The starting design was a 115-residue nanobody modelled against the toxin component of a bacterial toxin-antitoxin system, with all three CDR loops and part of its framework resting on the target. Every structure and binding outcome described here was computed, and none was measured.

Target sequence: MEIHWSDEKNDLLKQKFGFGFERIVIALSEGMLLDDRRHVNIERYAHQRQLVVEIEGYAFIVPYVETERGVFLKTFFPSRKAVRSREQEQTWQ

Starting nanobody: QVQLQESGGGLVQAGGSLRLSCAVSGIDVGNTVNYWYRQAPGKQRELVAIIFITDSTFYADSAKGRFTISRDNTKNTVYLQMDNLKPEDTAVYYCNALRRSTRYWGQGTQVTVSS

Predicted complex (target, then binder):
Amino acid sequence: MEIHWSDEKNDLLKQKFGFGFERIVIALSEGMLLDDRRHVNIERYAHQRQLVVEIEGYAFIVPYVETERGVFLKTFFPSRKAVRSREQEQTWQ
Amino acid sequence: QVQLQESGGGLVQAGGSLRLSCAVSGIDVGNTVNYWYRQAPGKQRELVAIIFITDSTFYADSAKGRFTISRDNTKNTVYLQMDNLKPEDTAVYYCNALRRSTRYWGQGTQVTVSS
Repeated sequence: MEIHWSDEKNDLLKQKFGFGFERIVIALSEGMLLDDRRHVNIERYAHQRQLVVEIEGYAFIVPYVETERGVFLKTFFPSRKAVRSREQEQTWQ
Repeated sequence: QVQLQESGGGLVQAGGSLRLSCAVSGIDVGNTVNYWYRQAPGKQRELVAIIFITDSTFYADSAKGRFTISRDNTKNTVYLQMDNLKPEDTAVYYCNALRRSTRYWGQGTQVTVSS
């Protein structure tokens, strides 16, 4: 498989966010990949990269590693910029 | 200036094969995430395949086992090998490249699969 994940982690993410890694795959398919970059802490996570995807106006950080099966998604969490973008989208009436 | 140019499309009978090429200039494909998309008349554009910076690949269900995305850094070219083609694969095929949060598109190449 080209993109995969832990089912147990996926269940936890669904509980926390209301969606799991399947939504990340949908975002990739929709062309909502914003970046593919090295992990910011390369001393601890030298072999990890991060996808940055947009979901409904918010940026999510998706740490992943390359395996012999392809791309293993470890987790995801919102970016601080995504939170500010949601607040900026609210308009006064 | 970054340019992407697709080629290799055409008319082919069902069961046949085509190899699409996406020639890239202005950036190194080895530093990009590359996509193939397609769009059939009256349908929304859909993903076909992704090749990540790491050379790992991802395929839409409709392409799995039949299509192969690849990249040749020496020719700065991305490929889509399409085997066992079906009439439902008829579409305009587009490549794109993502680098540093900027996405670049080609103009597309027509693939037509006859029964």

Numbering runs sequentially along each chain rather than following an antibody scheme. In CDR2, Phe52 lay against target Leu51 and Val71, Phe58 covered target Ile3 and Val25, and Thr54 and Ser56 met target Glu66. Val33 from CDR1 and Leu98 and Arg103 from CDR3 gathered along the target's Leu33 to Asp36 stretch, while framework Tyr37 and Leu47 reached target Gly31 and Ser29, respectively.

## Mutant 1: Leu98

Binder Leu98, which lay across target Leu33, Leu34 and Asp35, was changed to Ala. With this change, the binder was predicted to grip the target worse. No reliable complex emerged, but a methyl group was probably too small to cover that stretch.

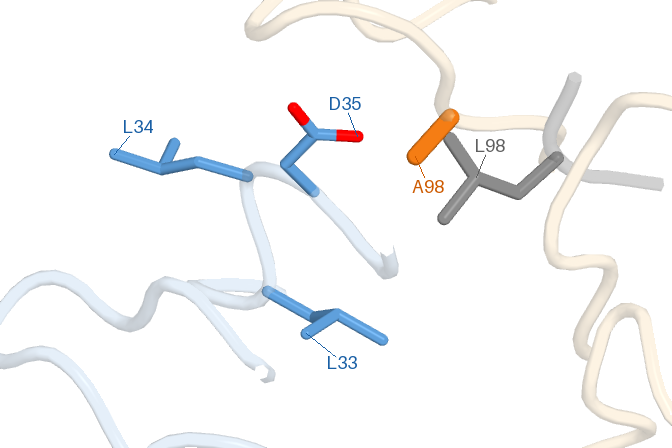
Leu98 to Ala, with the old side chain gray, the new one orange, and target Leu33, Leu34 and Asp35 blue. The close-ups each come from a single predicted structure, whose polar contacts are dashed; the discussion ignores those that don't recur across predictions.

## Mutant 2: Phe52, Phe58 and Ser101

Phe52 to Ile and Phe58 to Arg replaced the binder rings on the two hydrophobic patches, while Ser101 to Tyr enlarged a residue that grazed target Leu34 and Asp35. For this mutant, predicted affinity fell relative to the starting design. Its placement was uncertain; losing both rings was a plausible cause, though the changes were not separated.

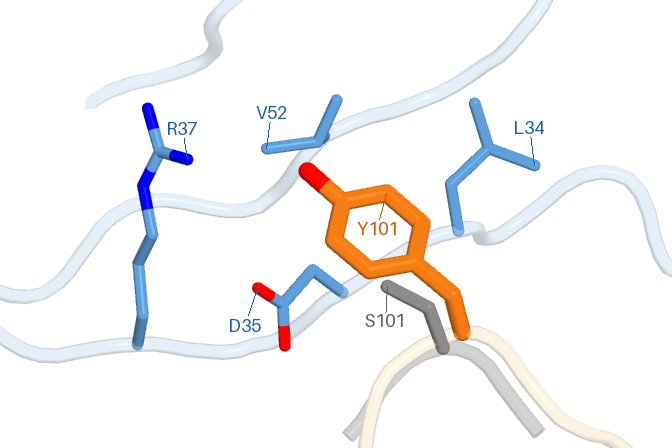
Ser101 to Tyr, laid onto the earlier pose, with target Leu34, Asp35, Arg37 and Val52.

## Mutant 3: Phe52

Phe52 to Tyr added a hydroxyl to the ring facing target Leu51 and Val71. For predicted binding, the change was detrimental. The mutant could not be placed confidently, but this largely nonpolar site may have offered a buried hydroxyl no good partner.

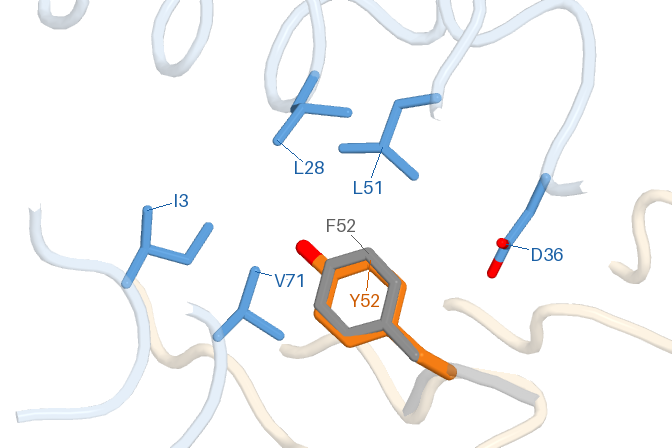
Phe52 to Tyr, laid onto the earlier pose, near target Leu28, Leu51 and Val71.

## Mutant 4: Thr54, Asp55 and Thr57

CDR2 received Thr54 to Ala, Asp55 to Gly and Thr57 to Pro. Thr54 had leaned on target Glu66, Asp55 had no consistent partner, and Thr57 had brushed target Glu2. Given these changes, predicted binding rose sharply, and this became the working design, the base for subsequent changes.

Ala54 still met target Glu66, and Gly55 just reached it. The backbones of binder Ile53 and Ser56 gained hydrogen bonds to target Asp36 and Glu66, respectively, and Tyr37 picked up target Trp92. Glycine and proline may have favored a better-fitting turn, and removing an acid near Glu66 may have eased repulsion, but the credit belonged to the set.

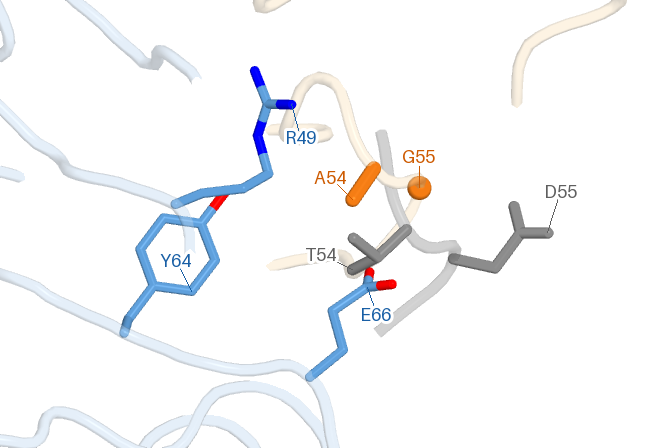
Thr54 to Ala and Asp55 to Gly, with target Arg49, Tyr64 and Glu66.

## Mutant 5: Gly30, Ile53 and Ser56

The binder changes were Gly30 to Ser, Ile53 to Val and Ser56 to Gly. Gly30 had no lasting contact, Ile53 lay against target Asp36 and Arg49, and Ser56 hydrogen-bonded to target Glu66 through both backbone and side chain. The combination impaired predicted binding.

Val53 kept its predecessor's contacts and Ser30 added none, but Gly56 lost the bonds to Glu66 and Ala54 traded that residue for target Tyr64. A loosened turn around Glu66 seemed the likeliest cost.

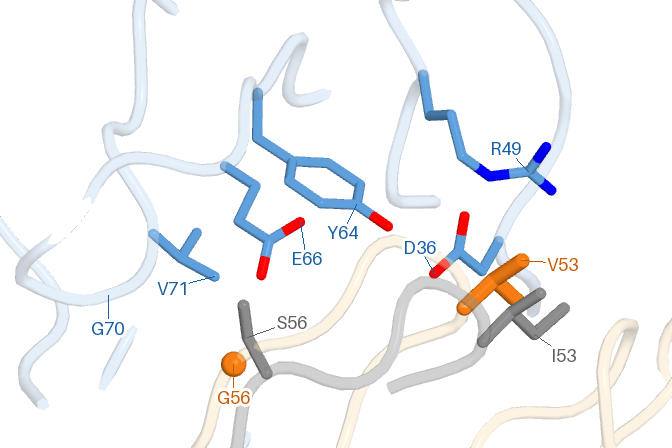
Ile53 to Val and Ser56 to Gly, with target Asp36, Arg49 and Glu66.

## Mutant 6: Ile53

Binder Ile53, beside target Asp36 and Arg49, became Lys. With lysine there, the binder was expected to grip about the same, and the change was not kept. Lys53 preserved both contacts but brought its charge near Arg49, perhaps cancelling any attraction to Asp36.

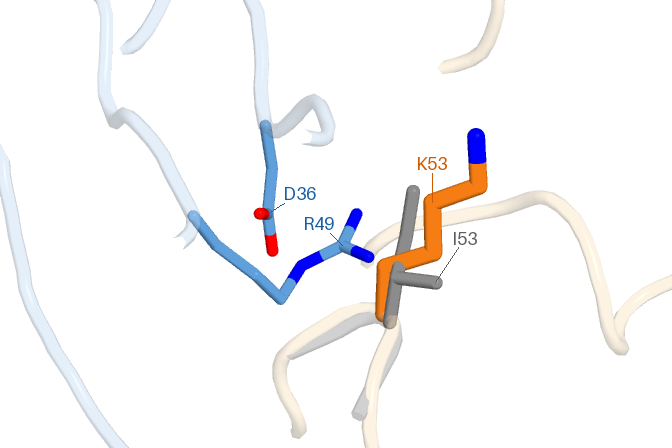
Ile53 to Lys, with target Asp36 and Arg49.

## Mutant 7: Arg100

Arg100 to Trp replaced a CDR3 residue that only skimmed target Asp35. Computed affinity stayed level with the working design, which was retained. Tryptophan made equally faint contact, suggesting that this side chain contributed little.

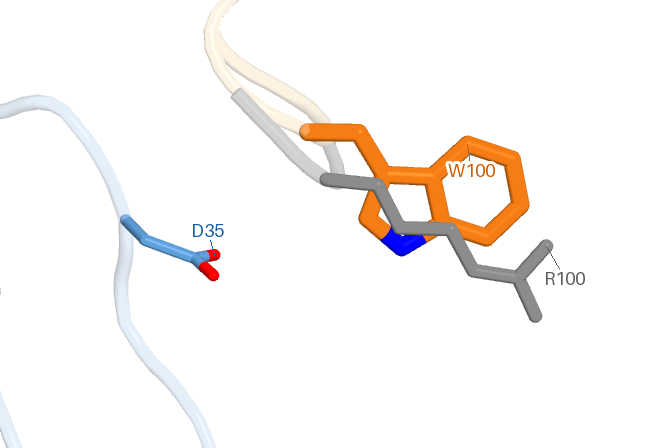
Arg100 to Trp, with target Asp35.

## Mutant 8: Phe58

Phe58 to Gly removed the binder ring covering target Ile3 and Val25. For modelled binding, this was severely detrimental. Gly58 left both residues and merely grazed target Met1, so lost hydrophobic burial was the likely reason.

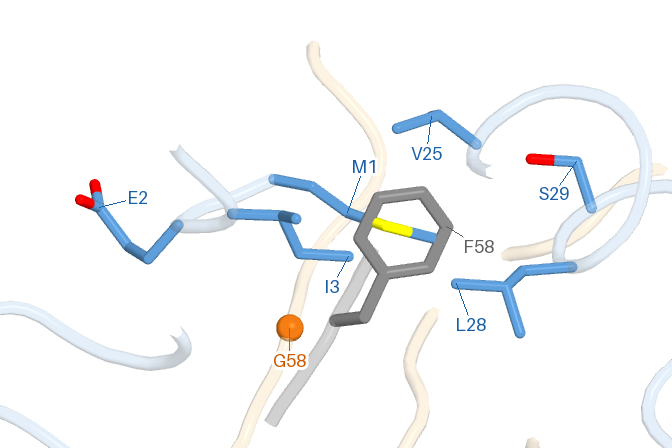
Phe58 to Gly, with target Met1, Ile3 and Val25.

## Mutant 9: Tyr35, Phe52 and Ile53

Tyr35 to Met, Phe52 to Lys and Ile53 to Ala came together. On the target, the tyrosine had touched Leu33, the phenylalanine Leu28, Leu51 and Val71, and the isoleucine Asp36 and Arg49. Predicted binding dropped steeply. There was no trustworthy arrangement to inspect, though a charge facing the hydrophobic patch was a natural suspect.

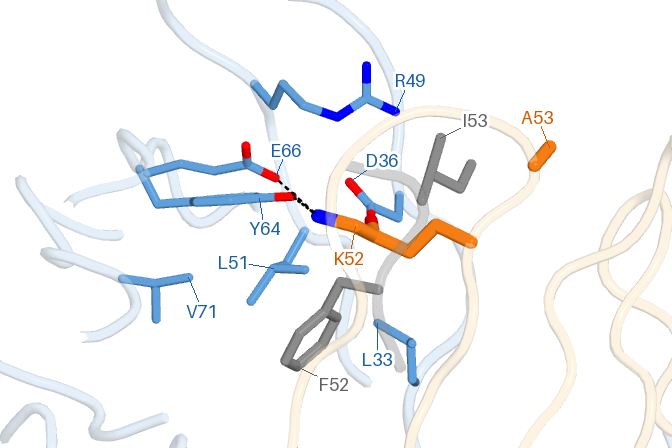
Phe52 to Lys and Ile53 to Ala, with target Asp36, Arg49, Leu51 and Val71.

## Mutant 10: Phe52

Here Phe52 to Lys stood alone, opposite target Leu28, Leu51 and Val71. It was informative because it badly impaired predicted binding by itself. The complex again remained unresolved, consistent with the cost of putting a charged amine where an aromatic ring had been buried.

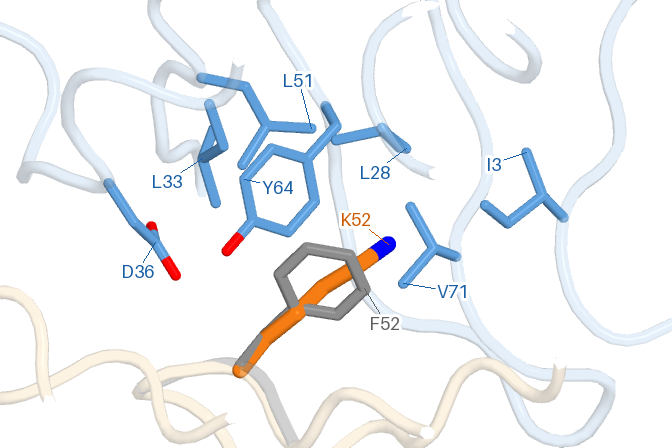
Phe52 to Lys, laid onto the earlier pose, with target Leu28, Leu51 and Val71.

## Mutant 11: Ile50, Phe52 and Tyr59

CDR2 took Ile50 to Pro, Phe52 to Ser and Tyr59 to Trp. Ile50 had lightly touched target Leu28, Phe52 had filled its hydrophobic site, and Tyr59 had rested on target Glu2, hydrogen-bonding through its own backbone. This binder was predicted to grip far worse, with no dependable placement. Losing Phe52 may have sufficed, although proline could also have distorted the strand entering the loop.

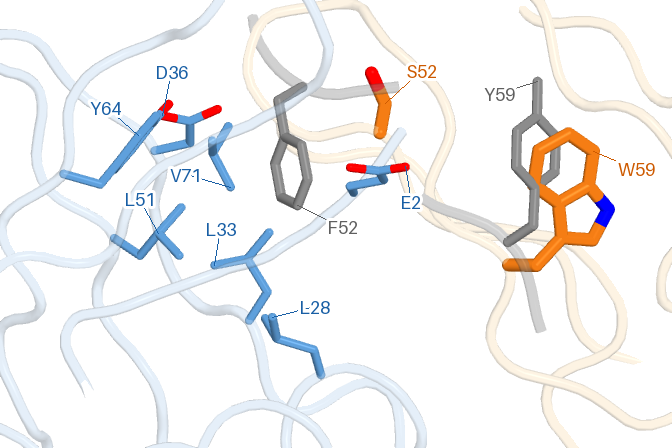
Phe52 to Ser and Tyr59 to Trp, with target Glu2, Leu28, Leu51 and Val71.

## Mutant 12: Ile53

Ile53 to Val, now alone, shortened the binder side chain against target Asp36 and Arg49. Predicted affinity rose, and Val53 joined the working design. The packing partners and the backbone bond to Asp36 were unchanged, so the contacts did not explain the gain. The result did suggest that valine had not caused the loss in mutant 5.

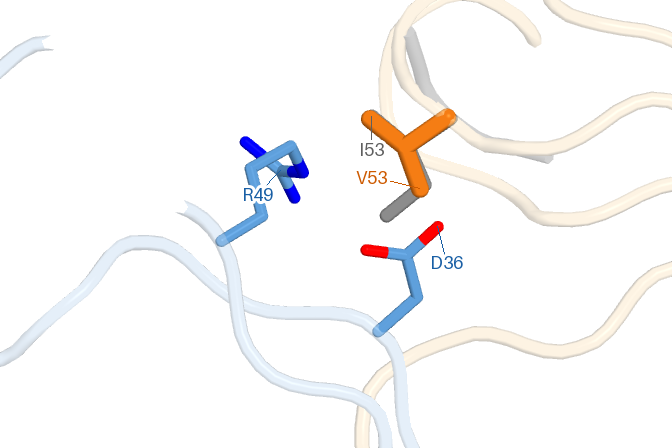
Ile53 to Val, with target Asp36 and Arg49.

## Mutant 13: Ser56, Ser101 and Arg103

This mutant combined Ser56 to Ala, Ser101 to Gly and Arg103 to His. In the working design, Ser56 hydrogen-bonded to target Glu66, Ser101 to the backbone of target Leu34, and Arg103 to the backbones of target Gly31 and Leu33. For predicted binding, the set was detrimental.

Ala56 and Gly101 kept their backbone bonds but lacked those from the hydroxyls, and His103 held only target Leu33. The thinner polar network may have been responsible.

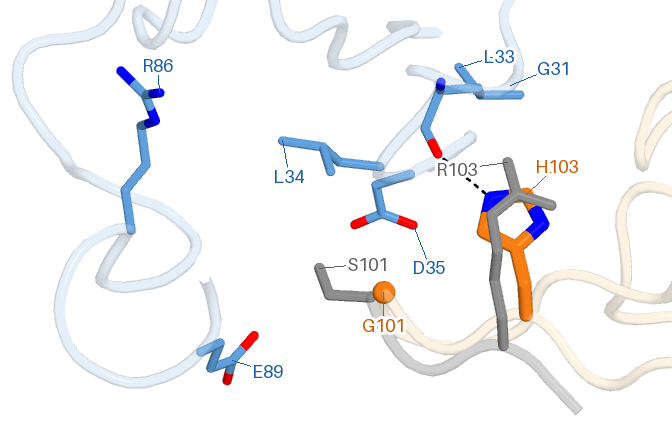
Ser101 to Gly and Arg103 to His, with target Gly31, Leu33, Leu34 and Asp35.

## Mutant 14: Arg103

Arg103 to His was made by itself, at the binder residue bridging target Gly31 and Leu33. Computed binding dropped. Histidine kept the Leu33 bond but was apparently too short to span both sites, and framework Arg45 lost contact with target Trp92.

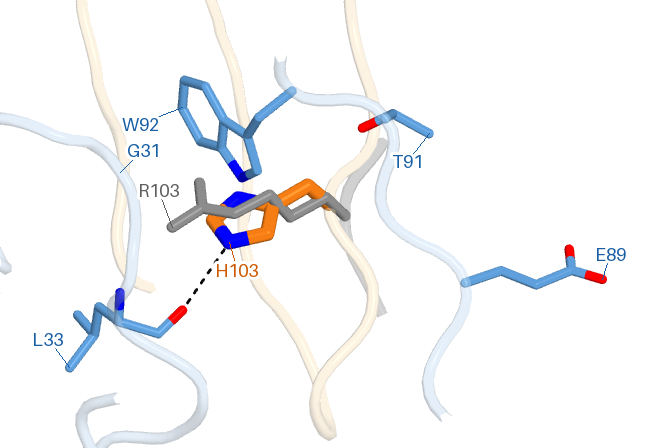
Arg103 to His, with target Gly31, Leu33 and Trp92.

## Mutant 15: Val33, Ser101 and Arg103

Val33 to Leu accompanied Ser101 to Gly and Arg103 to His. Binder Val33 had sat against target Leu33 and Asp36, while the other two bonded to the target backbone at Leu34, Gly31 and Leu33. The combination deserved attention because it improved predicted binding despite including His103, and all three changes were carried forward.

The new leucine kept valine's partners, and Gly101's backbone bond moved to target Asp35. CDR2 also adjusted: Phe52 exchanged target Leu28 for Tyr64 and Glu66, Ala54 gained a backbone bond to Glu66, and Val53 let go of target Asp36. The larger leucine may have reseated the interface, but it was never tested alone.

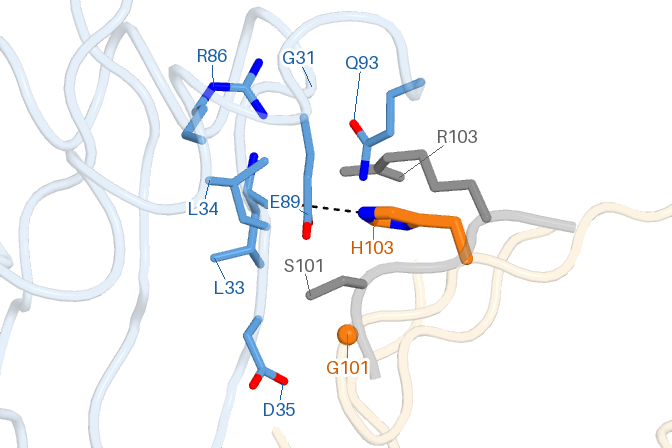
Ser101 to Gly and Arg103 to His, with target Gly31, Leu33, Asp35 and Gln93.

## Mutant 16: Asn31, Asn34 and Ser56

The binder changes were Asn31 to Glu, Asn34 to Met and Ser56 to Ala. Neither asparagine had a regular target partner, whereas Ser56 bonded to target Glu66 and touched Gly70. The modelled grip was about the same, so the working design stood.

Glu31 just reached target Arg49, and Met34 stayed out of the interface. Ala56 retained the packing and the backbone bond, suggesting that the serine hydroxyl was dispensable in this setting.

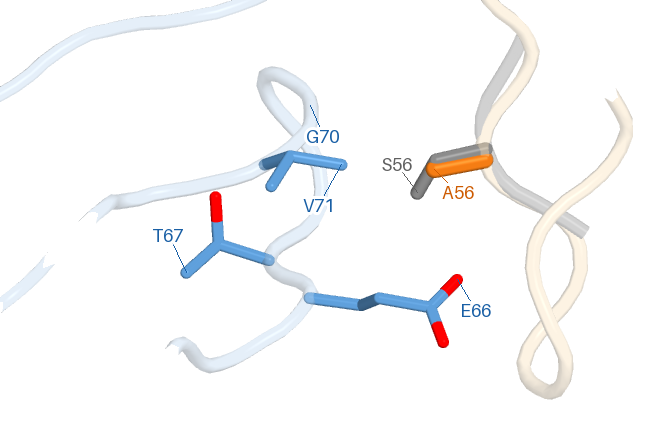
Ser56 to Ala, with target Glu66, Thr67, Gly70 and Val71.

## The resulting design

The best design was mutant 15, predicted to bind far better than the start. It carried Val33 to Leu, Ile53 to Val, Thr54 to Ala, Asp55 to Gly, Thr57 to Pro, Ser101 to Gly and Arg103 to His, and its interface was modelled with confidence.

Final nanobody: QVQLQESGGGLVQAGGSLRLSCAVSGIDVGNTLNYWYRQAPGKQRELVAIIFVAGSPFYADSAKGRFTISRDNTKNTVYLQMDNLKPEDTAVYYCNALRRGTHYWGQGTQVTVSS

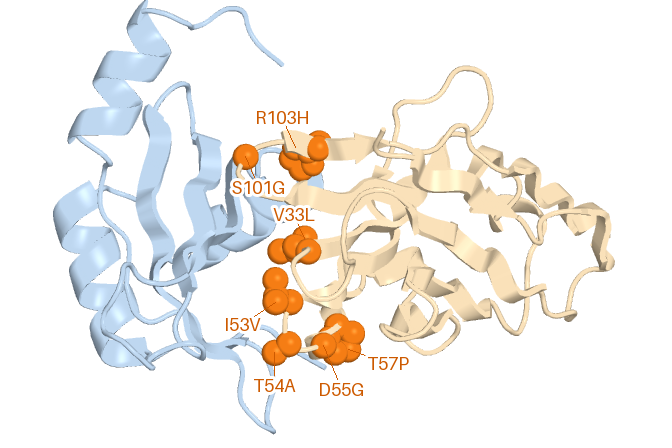
The final complex, with the target pale blue, the binder pale orange and side chains differing from the start as orange spheres.

The predictions favored three hydrophobic anchors on the binder: Phe52 against target Leu51 and Val71, Phe58 over target Ile3 and Val25, and Leu98 along target Leu33 to Asp35. Between the rings, they preferred valine at 53 and a compact Ala54, Gly55, Ser56, Pro57 turn offering its backbone to target Glu66. Binder Leu33, Gly101 and His103 were favored as a group; as a lone change, histidine at 103 did worse than arginine.

New side chains at the binder's peripheral positions 31, 34 and 100 brought no evident benefit. The predictions argued against shrinking the anchors, putting polar or charged groups at 52, and loosening the turn's backbone hold on target Glu66.